Biochemist: What are we starting from?

The target is a bacterial DUF3263 domain-containing protein: MPFEYSPEVLQVLAEHGVRPTASTPPALVKDHVTTLYLYELRSLRAAMMREEFPKREYADRVARLRSRYRLMSLSSERWVKKA

The binder is a nanobody: EVQLVESGGGVVQPGGSLRLSCAASGFASDDASMYWYRQAAGIERELIASIFLLGDQYYVDSVKGRFTISRDNSENTMYLQMNSLRAEDTGLYYCAKISKYGFEFDFGNQRDALVWGQGTLVTVSS

This is the structural model for those sequences.
């Protein structure tokens, strides 16, 4: 079944380097984006544990990371136009 | 280094059941999303089920309610329980994972972007 991704969602996905097709279920795309976020978060925590920045800065850095992944806050059904 | 090995395929009558296994090595099965694809003769591989990184599951409509994906992280193995099999379920079944995150990913060019197993054949014949 073809999916019609909204242009705004496609632009944000492109910023993450992600390109769905019309046949790509949005749940898979959201899982991919979520995985990217979680890997970056793991890396950020590891950097804190290696003392690459002060622990007091961790929450702000997580918030900034999360803000680059705001698409995750939208359920995947909202990434495509309704049939 | 990263390997996926499918097993459990065979010949079964319509209405029957099979359980497929995908043994993973070179990565932890709970550290990546994993996928089942199938390929009928003369057709491109089609996604049929996924188990996502955080454990959520996705199924295409044609298998929903009949197939169940699961994984046993202590065995580093993903499974596909296939019930109520039909003739149209005949095909070569592959497990797959995304080879690398953090680079561009084009869902339209999956052959090079996924790691695939060798496939296991399922034949549903009346």
């Amino acid at each position: 079944m073809p999916f019609e991704y909204s242009p705004e969602v496609l632009q944000v996905l492109a910023e993450h380097g992600v390109r769905p097709t019309a046949s790509t279920p949005p749940a898979l795309v959201k899982d991919h984006v979520t995985t990217l976020y979680l890997y970056e978060l793991r890396s950020l925590r590891a950097a804190m544990m290696r003392e690459e920045f002060p622990k007091r800065e961790y929450a702000d850095r997580v918030a900034r990371l999360r803000s680059r992944y705001r698409l995750m806050s939208l359920s995947s059904e909202r990434w495509v136009k309704k049939a | 280094e990263v390997q996926l090995v499918e097993s459990g395929g065979g010949v079964v009558q319509p209405g029957g059941s099979l359980r497929l296994s995908c043994a993973a090595s070179g990565f932890a099965s709970d550290d990546a999303s994993m996928y089942w694809y199938r390929q009928a003769a003369g057709i491109e591989r089609e996604l049929i089920a996924s188990i996502f990184l955080l454990g959520d599951q996705y199924y295409v409509d044609s298998v929903k309610g009949r197939f169940t994906i699961s994984r046993d992280n202590s065995e580093n193995t993903m499974y596909l329980q296939m019930n109520s099999l039909r003739a149209e379920d005949t095909g070569l079944y592959y497990c797959a994972k995304i080879s690398k995150y953090g680079f561009e990913f084009d869902f339209g060019n999956q052959r090079d972007a996924l790691v695939w197993g060798q496939g296991t054949l399922v034949t549903v014949s009346s």

Structural biologist: Structures and outcomes here are computed rather than measured, with each edit's effect inferred from a predicted interface. Numbering is sequential along each chain, not by an antibody scheme.

The nanobody sits against a target helix and the loop preceding it. CDR2 lies along the helix, and CDR1 reaches toward the target's Tyr39 and Arg42. CDR3 spans helix and loop, hydrogen-bonding to the backbone of the target's Gly17 and Arg19.

Biochemist: What do Phe52His and Glu104Ser do to the nanobody?

Structural biologist: This mutant is predicted to bind much more weakly. Phe52 in CDR2 rests against the target's Ala27, Leu28 and Asp31, while Glu104 in CDR3 only grazes target Gly17. The mutant cannot be placed reliably, and neither edit can be blamed alone.

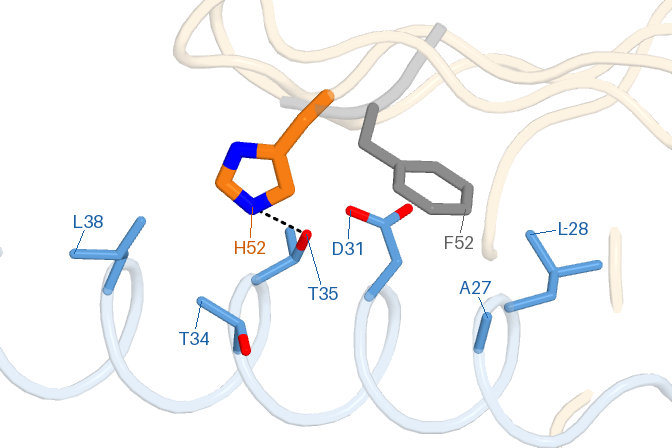
Phe52His near target Ala27, Leu28 and Asp31, with the old side chain gray, the new one orange and target residues blue. Only one of the repeated predictions is pictured each time, with dashes for its possible hydrogen bonds; the description keeps to bonds found in a majority of the models.

Biochemist: And Ser99Ala in CDR3?

Structural biologist: It is predicted to bind more tightly and becomes the best design so far. Neither side chain keeps a steady hold on the target, so direct contacts don't explain the gain. Removing the hydroxyl may influence how CDR3 settles.

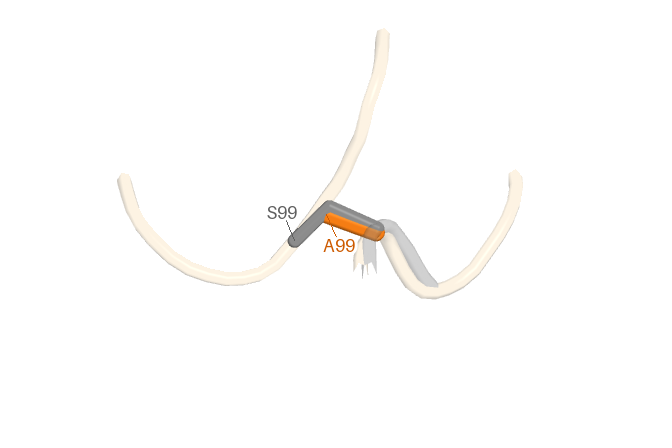
Ser99Ala, with no target residue close enough to draw.

Biochemist: Keeping Ala99, what about Glu104Asp with Phe105Trp?

Structural biologist: Predicted binding is weaker. Position 104 keeps a salt bridge to target Arg19 but leaves Gly17. Trp105 preserves the backbone hydrogen bonds and the contact with target His32, yet the binder's Tyr35, Ile98 and Tyr101 each lose a helix contact. The larger ring may shift the fit, though its effect isn't isolated.

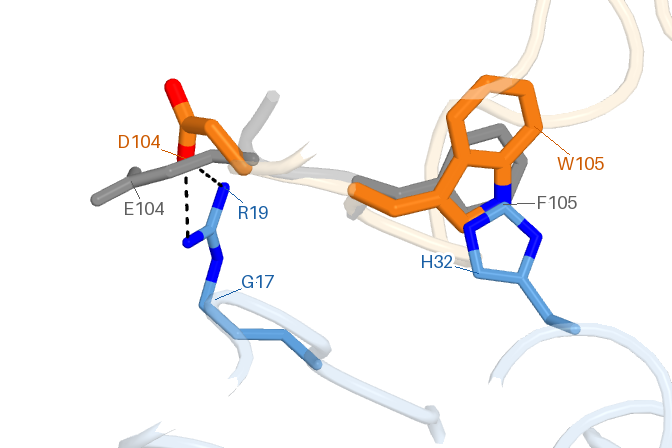
Glu104Asp and Phe105Trp beside target Gly17, Arg19 and His32.

Biochemist: How does Phe52Asn fare?

Structural biologist: It is expected to bind far more weakly. Asparagine still meets target Asp31 but loses Ala27 and Leu28, and the binder's Leu47 and Tyr58 also leave Leu28. A small polar amide probably cannot cover this hydrophobic patch as the ring does.

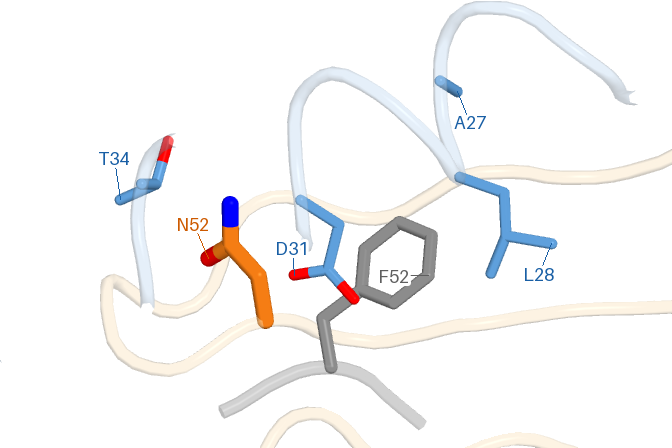
Phe52Asn with target Ala27, Leu28, Asp31 and Thr34.

Biochemist: What about Leu53Val and Phe103Thr?

Structural biologist: Together they are predicted to bind more tightly, so both join Ala99 in the best design so far. Val53 keeps leucine's contacts with target Thr35 and Leu38 and restores a backbone hydrogen bond to target Asp31 seen in the starting design. Binder Leu54 gains target Thr34, although binder Tyr35 leaves Leu28. Position 103 just brushes target Gly17 either way. The shorter valine may seat CDR2 better, but the credit belongs to the pair.

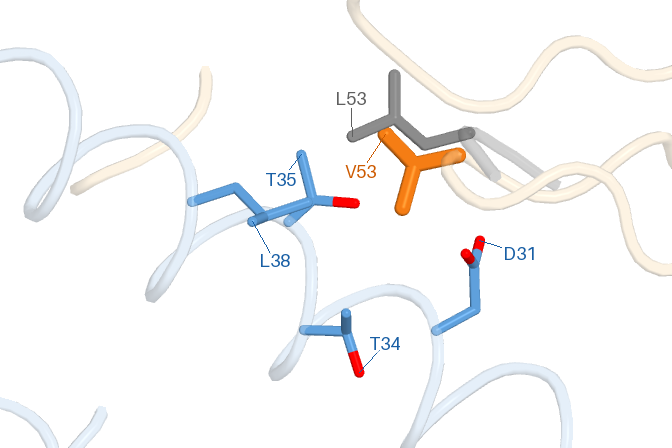
Leu53Val beside target Asp31, Thr34, Thr35 and Leu38.

Biochemist: On that background, Lys100Leu with Phe107Pro?

Structural biologist: Much weaker binding is predicted. Phe107 nestles among the target's Val18, Arg19, Pro20, Thr24, Leu28, Val29 and His32, and bonds to Arg19 backbone to backbone. Proline retains only Thr24 and Leu28. Leu100 gains target Thr35 and Tyr39, and binder Asp106 bonds to target Thr21, but binder Asp31 loses its backbone hydrogen bond to target Tyr39 and its salt bridge to Arg42.

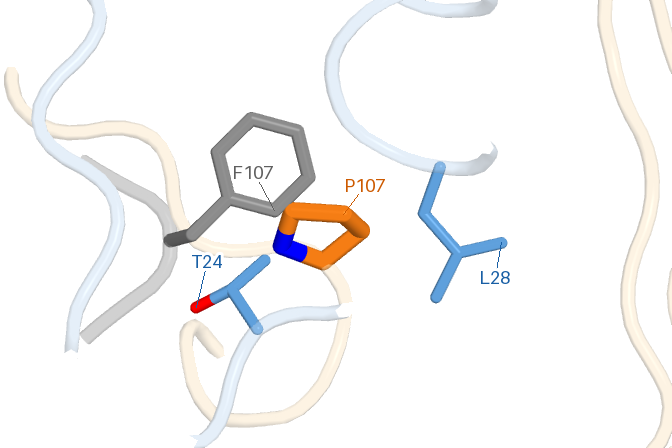
Phe107Pro near target Thr24 and Leu28, with the old binder laid onto the new pose.

Biochemist: And Tyr101His with Phe107Thr?

Structural biologist: This pair is predicted to bind far more weakly. Tyr101 normally lies across the target's His32, Thr35, Leu36 and Tyr39. Shrinking both aromatic residues probably removes substantial packing, but no dependable pose emerges to show it.

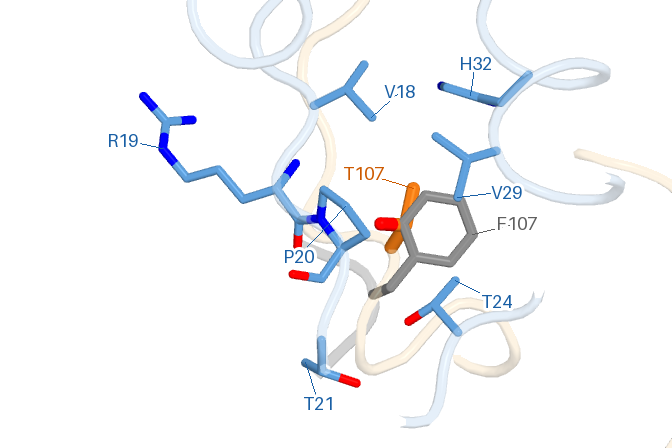
Phe107Thr among target Val18, Arg19, Pro20, Val29 and His32.

Biochemist: What happens with Asp30Ser plus Phe52Asn?

Structural biologist: Modelled binding is much weaker, and the placement is uncertain. Binder Asp30 has no stable target contact to lose. Phe52Asn is the likelier cause, given its earlier effect alone.

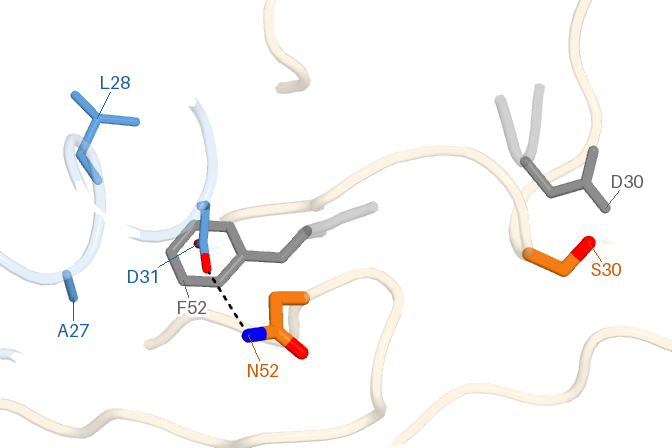
Asp30Ser and Phe52Asn, with target Ala27, Leu28 and Asp31.

Biochemist: How about Gly102Leu?

Structural biologist: It is predicted to bind more weakly. Leucine, like glycine, only skims target Leu36. Meanwhile binder Asp31 loses its links to target Tyr39 and Arg42, and binder Val53 leaves target Thr35. Glycine may allow a CDR3 shape that leucine resists.

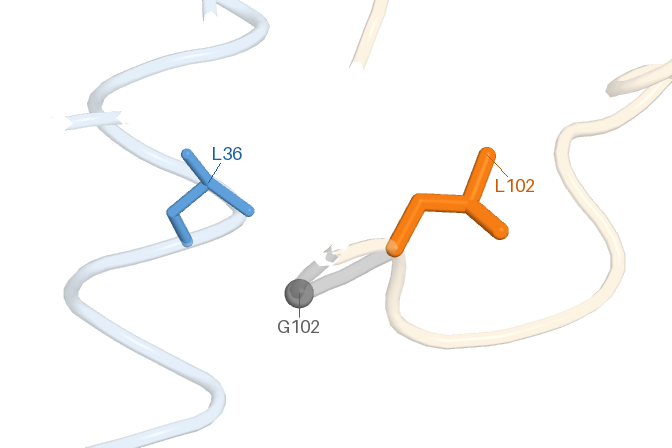
Gly102Leu next to target Leu36.

Biochemist: And Lys100Leu by itself?

Structural biologist: The prediction is again weaker binding. Neither residue engages the target steadily here, yet the same contacts of binder Asp31 and Val53 disappear. That suggests an indirect effect on how the loops sit.

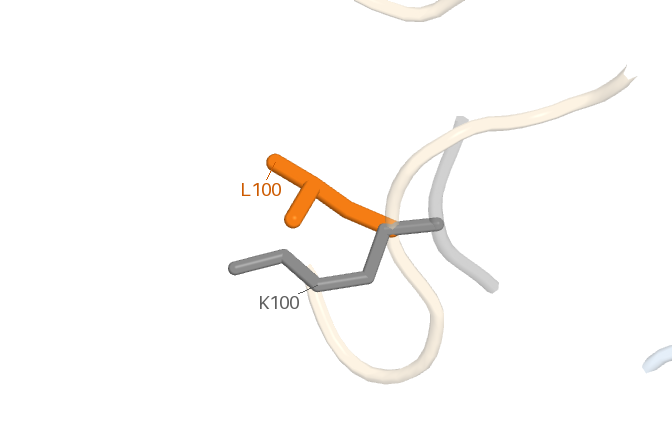
Lys100Leu, with no target residue near enough to show.

Biochemist: What if Lys100Leu comes with Tyr101Phe?

Structural biologist: That mutant is expected to bind more weakly than the best design so far. Phe101 makes none of tyrosine's steady contacts, and Leu100 only brushes target His32, Thr35 and Tyr39. Binder Asp31 and Val53 suffer the same losses as before.

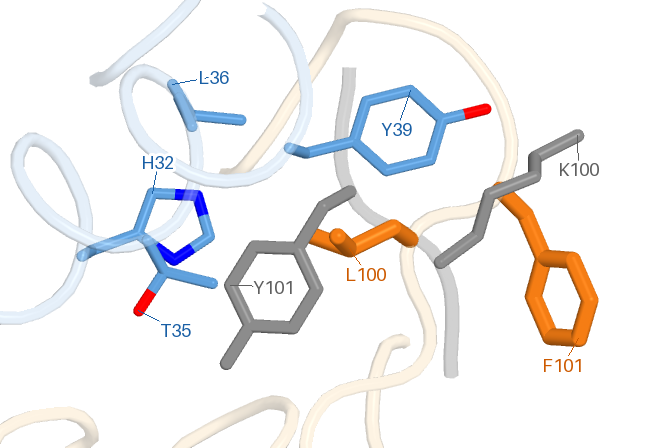
Lys100Leu and Tyr101Phe near target His32, Thr35, Leu36 and Tyr39, with the old binder laid onto the new pose.

Biochemist: And Tyr101Phe alone?

Structural biologist: It too is predicted to bind more weakly. The ring keeps target Thr35 and Tyr39 but loses His32 and Leu36. Binder Phe107 also leaves His32, and binder Asp31 loses its polar links. The hydroxyl may help position the ring, although no specific hydrogen bond accounts for this.

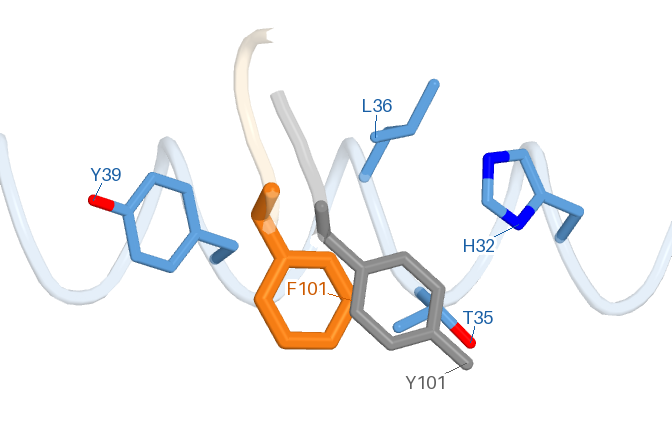
Tyr101Phe with target His32, Thr35, Leu36 and Tyr39.

Biochemist: What do Phe52Tyr and Phe105Ile give?

Structural biologist: Far weaker predicted binding, with no trustworthy pose. Tyrosine adds a hydroxyl near target Ala27, Leu28 and Asp31, while isoleucine removes the flat ring against target His32. Either could disturb the fit.

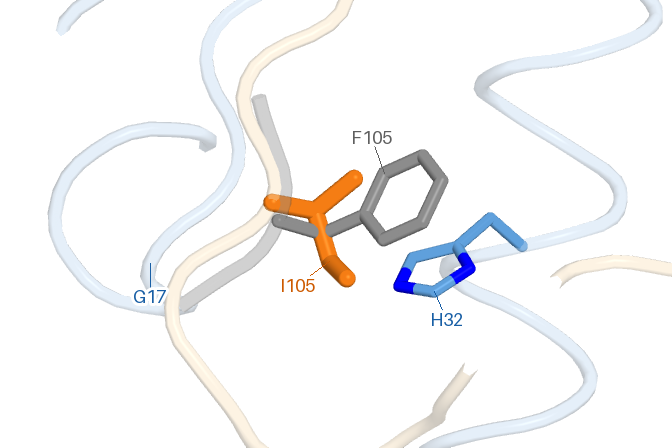
Phe105Ile beside target Gly17 and His32.

Biochemist: How does Phe107Pro do on its own?

Structural biologist: It is predicted to bind much more weakly, even with Lys100 intact. Proline again reaches only target Thr24 and Leu28, and the backbone bond to Arg19 goes. It lacks both a large aromatic ring and a backbone NH, which plausibly explains the damage. Binder Asp106 gains a hydrogen bond to Thr24, but contacts with target Tyr39 and Arg42 are lost.

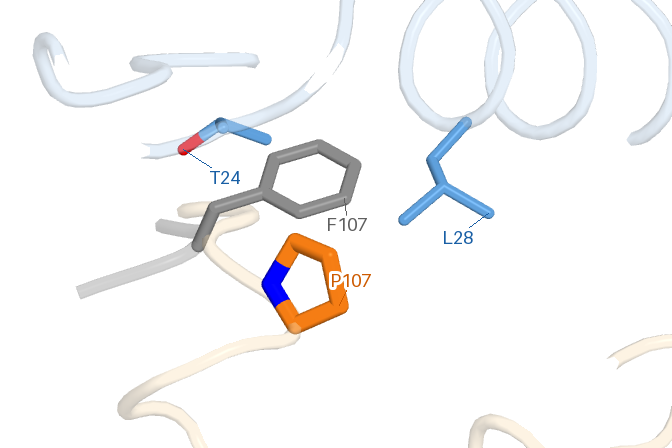
Phe107Pro with target Thr24 and Leu28, the old binder overlaid on the new pose.

Biochemist: And next door, Gly108Asn?

Structural biologist: Computed binding is far weaker. Glycine lightly touches target Arg19 and Thr21, whereas asparagine makes no lasting contact. Binder Glu104 shifts its packing from target Gly17 to Arg19, and binder Asp31 and Tyr101 both lose target Tyr39. The loop may need glycine's small size or flexibility.

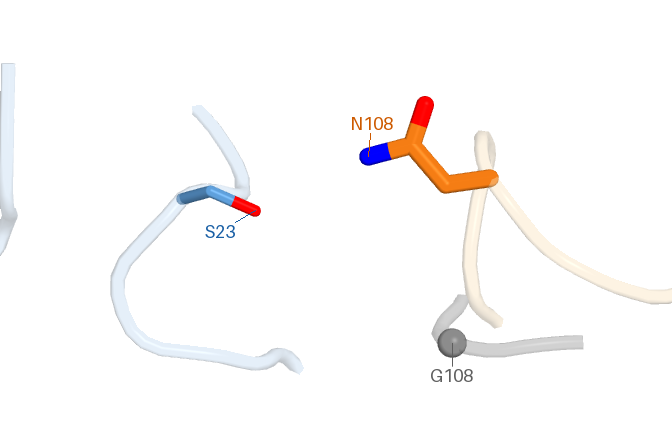
Gly108Asn near target Ser23, with the old binder laid onto the new pose.

Biochemist: What about the binder's Asp31Glu with Tyr101Trp?

Structural biologist: The pair is predicted to bind much more weakly. Glutamate keeps the charge but merely grazes target Thr35 and Arg42, without the salt bridge or the bond to Tyr39. Tryptophan holds target Thr35 and Tyr39 but misses His32 and Leu36. Both larger residues seem to fit poorly, though their shares can't be separated.

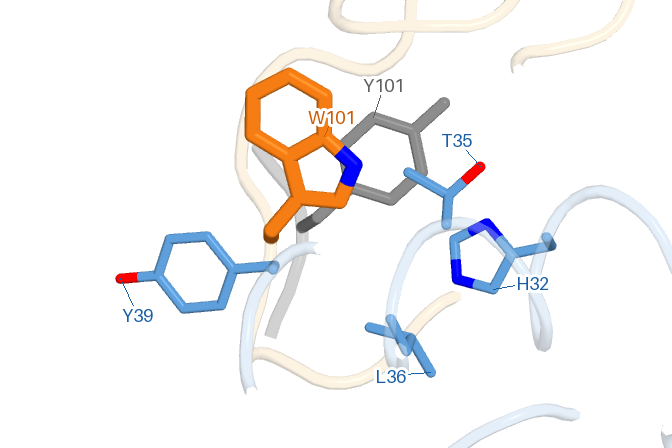
Tyr101Trp with target His32, Thr35, Leu36 and Tyr39.

Biochemist: And Phe52Tyr with Ile98Lys?

Structural biologist: Expected binding is far weaker, and the mutant has no reliable placement. Besides the added hydroxyl at 52, a charged lysine replaces the hydrophobic side chain against target His32. Tyr52 again comes with a partner, so its own effect stays unresolved.

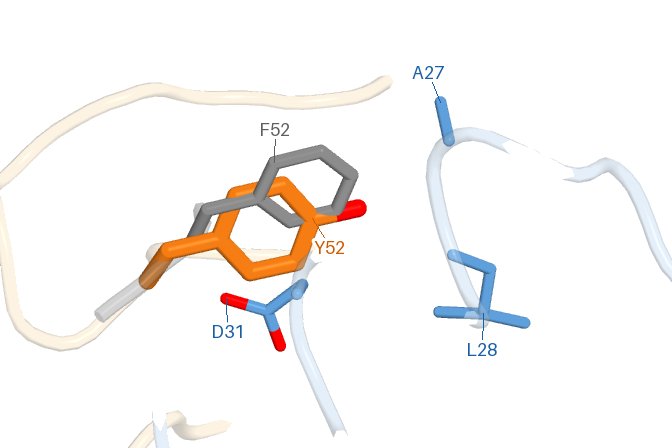
Phe52Tyr near target Ala27, Leu28 and Asp31.

Biochemist: What does Phe52Asn alone do with Val53 and Thr103 present?

Structural biologist: It is still predicted to bind much more weakly, this time without a credible pose. The ring's packing against target Ala27 and Leu28 appears important on both backgrounds.

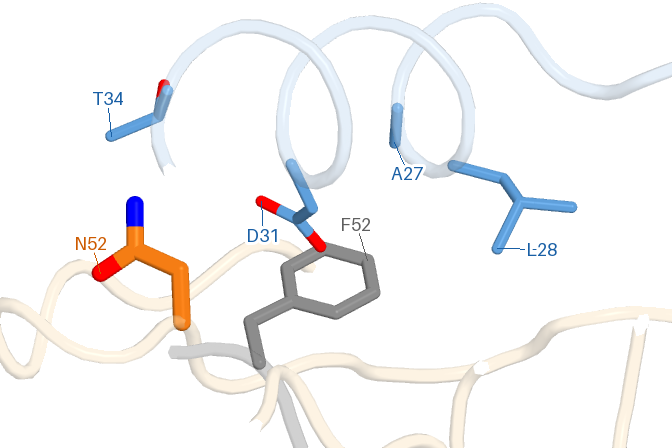
Phe52Asn beside target Ala27, Leu28, Asp31 and Thr34.

Biochemist: Which design comes out best overall?

Structural biologist: The one carrying Ser99Ala, Leu53Val and Phe103Thr. It has a confidently modelled interface and is predicted to bind much more tightly than the start.

Its sequence is: EVQLVESGGGVVQPGGSLRLSCAASGFASDDASMYWYRQAAGIERELIASIFVLGDQYYVDSVKGRFTISRDNSENTMYLQMNSLRAEDTGLYYCAKIAKYGTEFDFGNQRDALVWGQGTLVTVSS

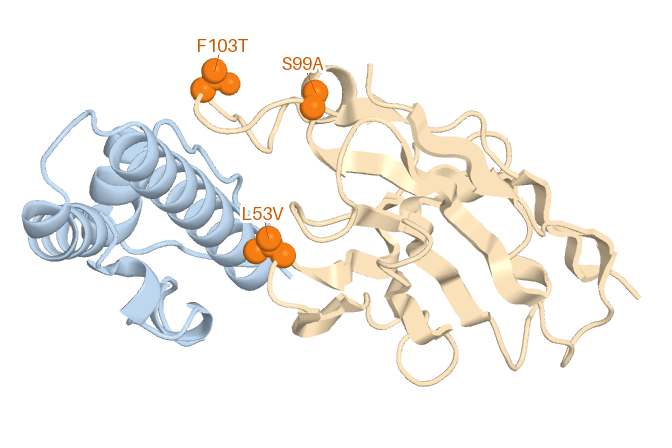
The final complex, target pale blue and binder pale orange, with the Leu53Val, Ser99Ala and Phe103Thr side chains as orange spheres.

Biochemist: So what does this target want from a binder?

Structural biologist: The predictions favor specific aromatic residues: Phe52 over the target's Ala27 and Leu28, Tyr101 along its helix from His32 to Tyr39, and Phe107 between its loop and helix. Aliphatic side chains at binder positions 47, 53, 54 and 98 extend that packing. Polar contacts complete it, with the backbones of Phe105 and Phe107 pairing with the target loop, and the binder's acidic Asp31 and Glu104 meeting target Arg42 and Arg19, respectively.

They also favor alanine at 99, Val53 together with Thr103, and retaining Lys100, Gly102 and Gly108 despite their sparse contacts. They argue against a small polar residue at 52, proline at 107, and assuming that another aromatic ring can stand in for Tyr101.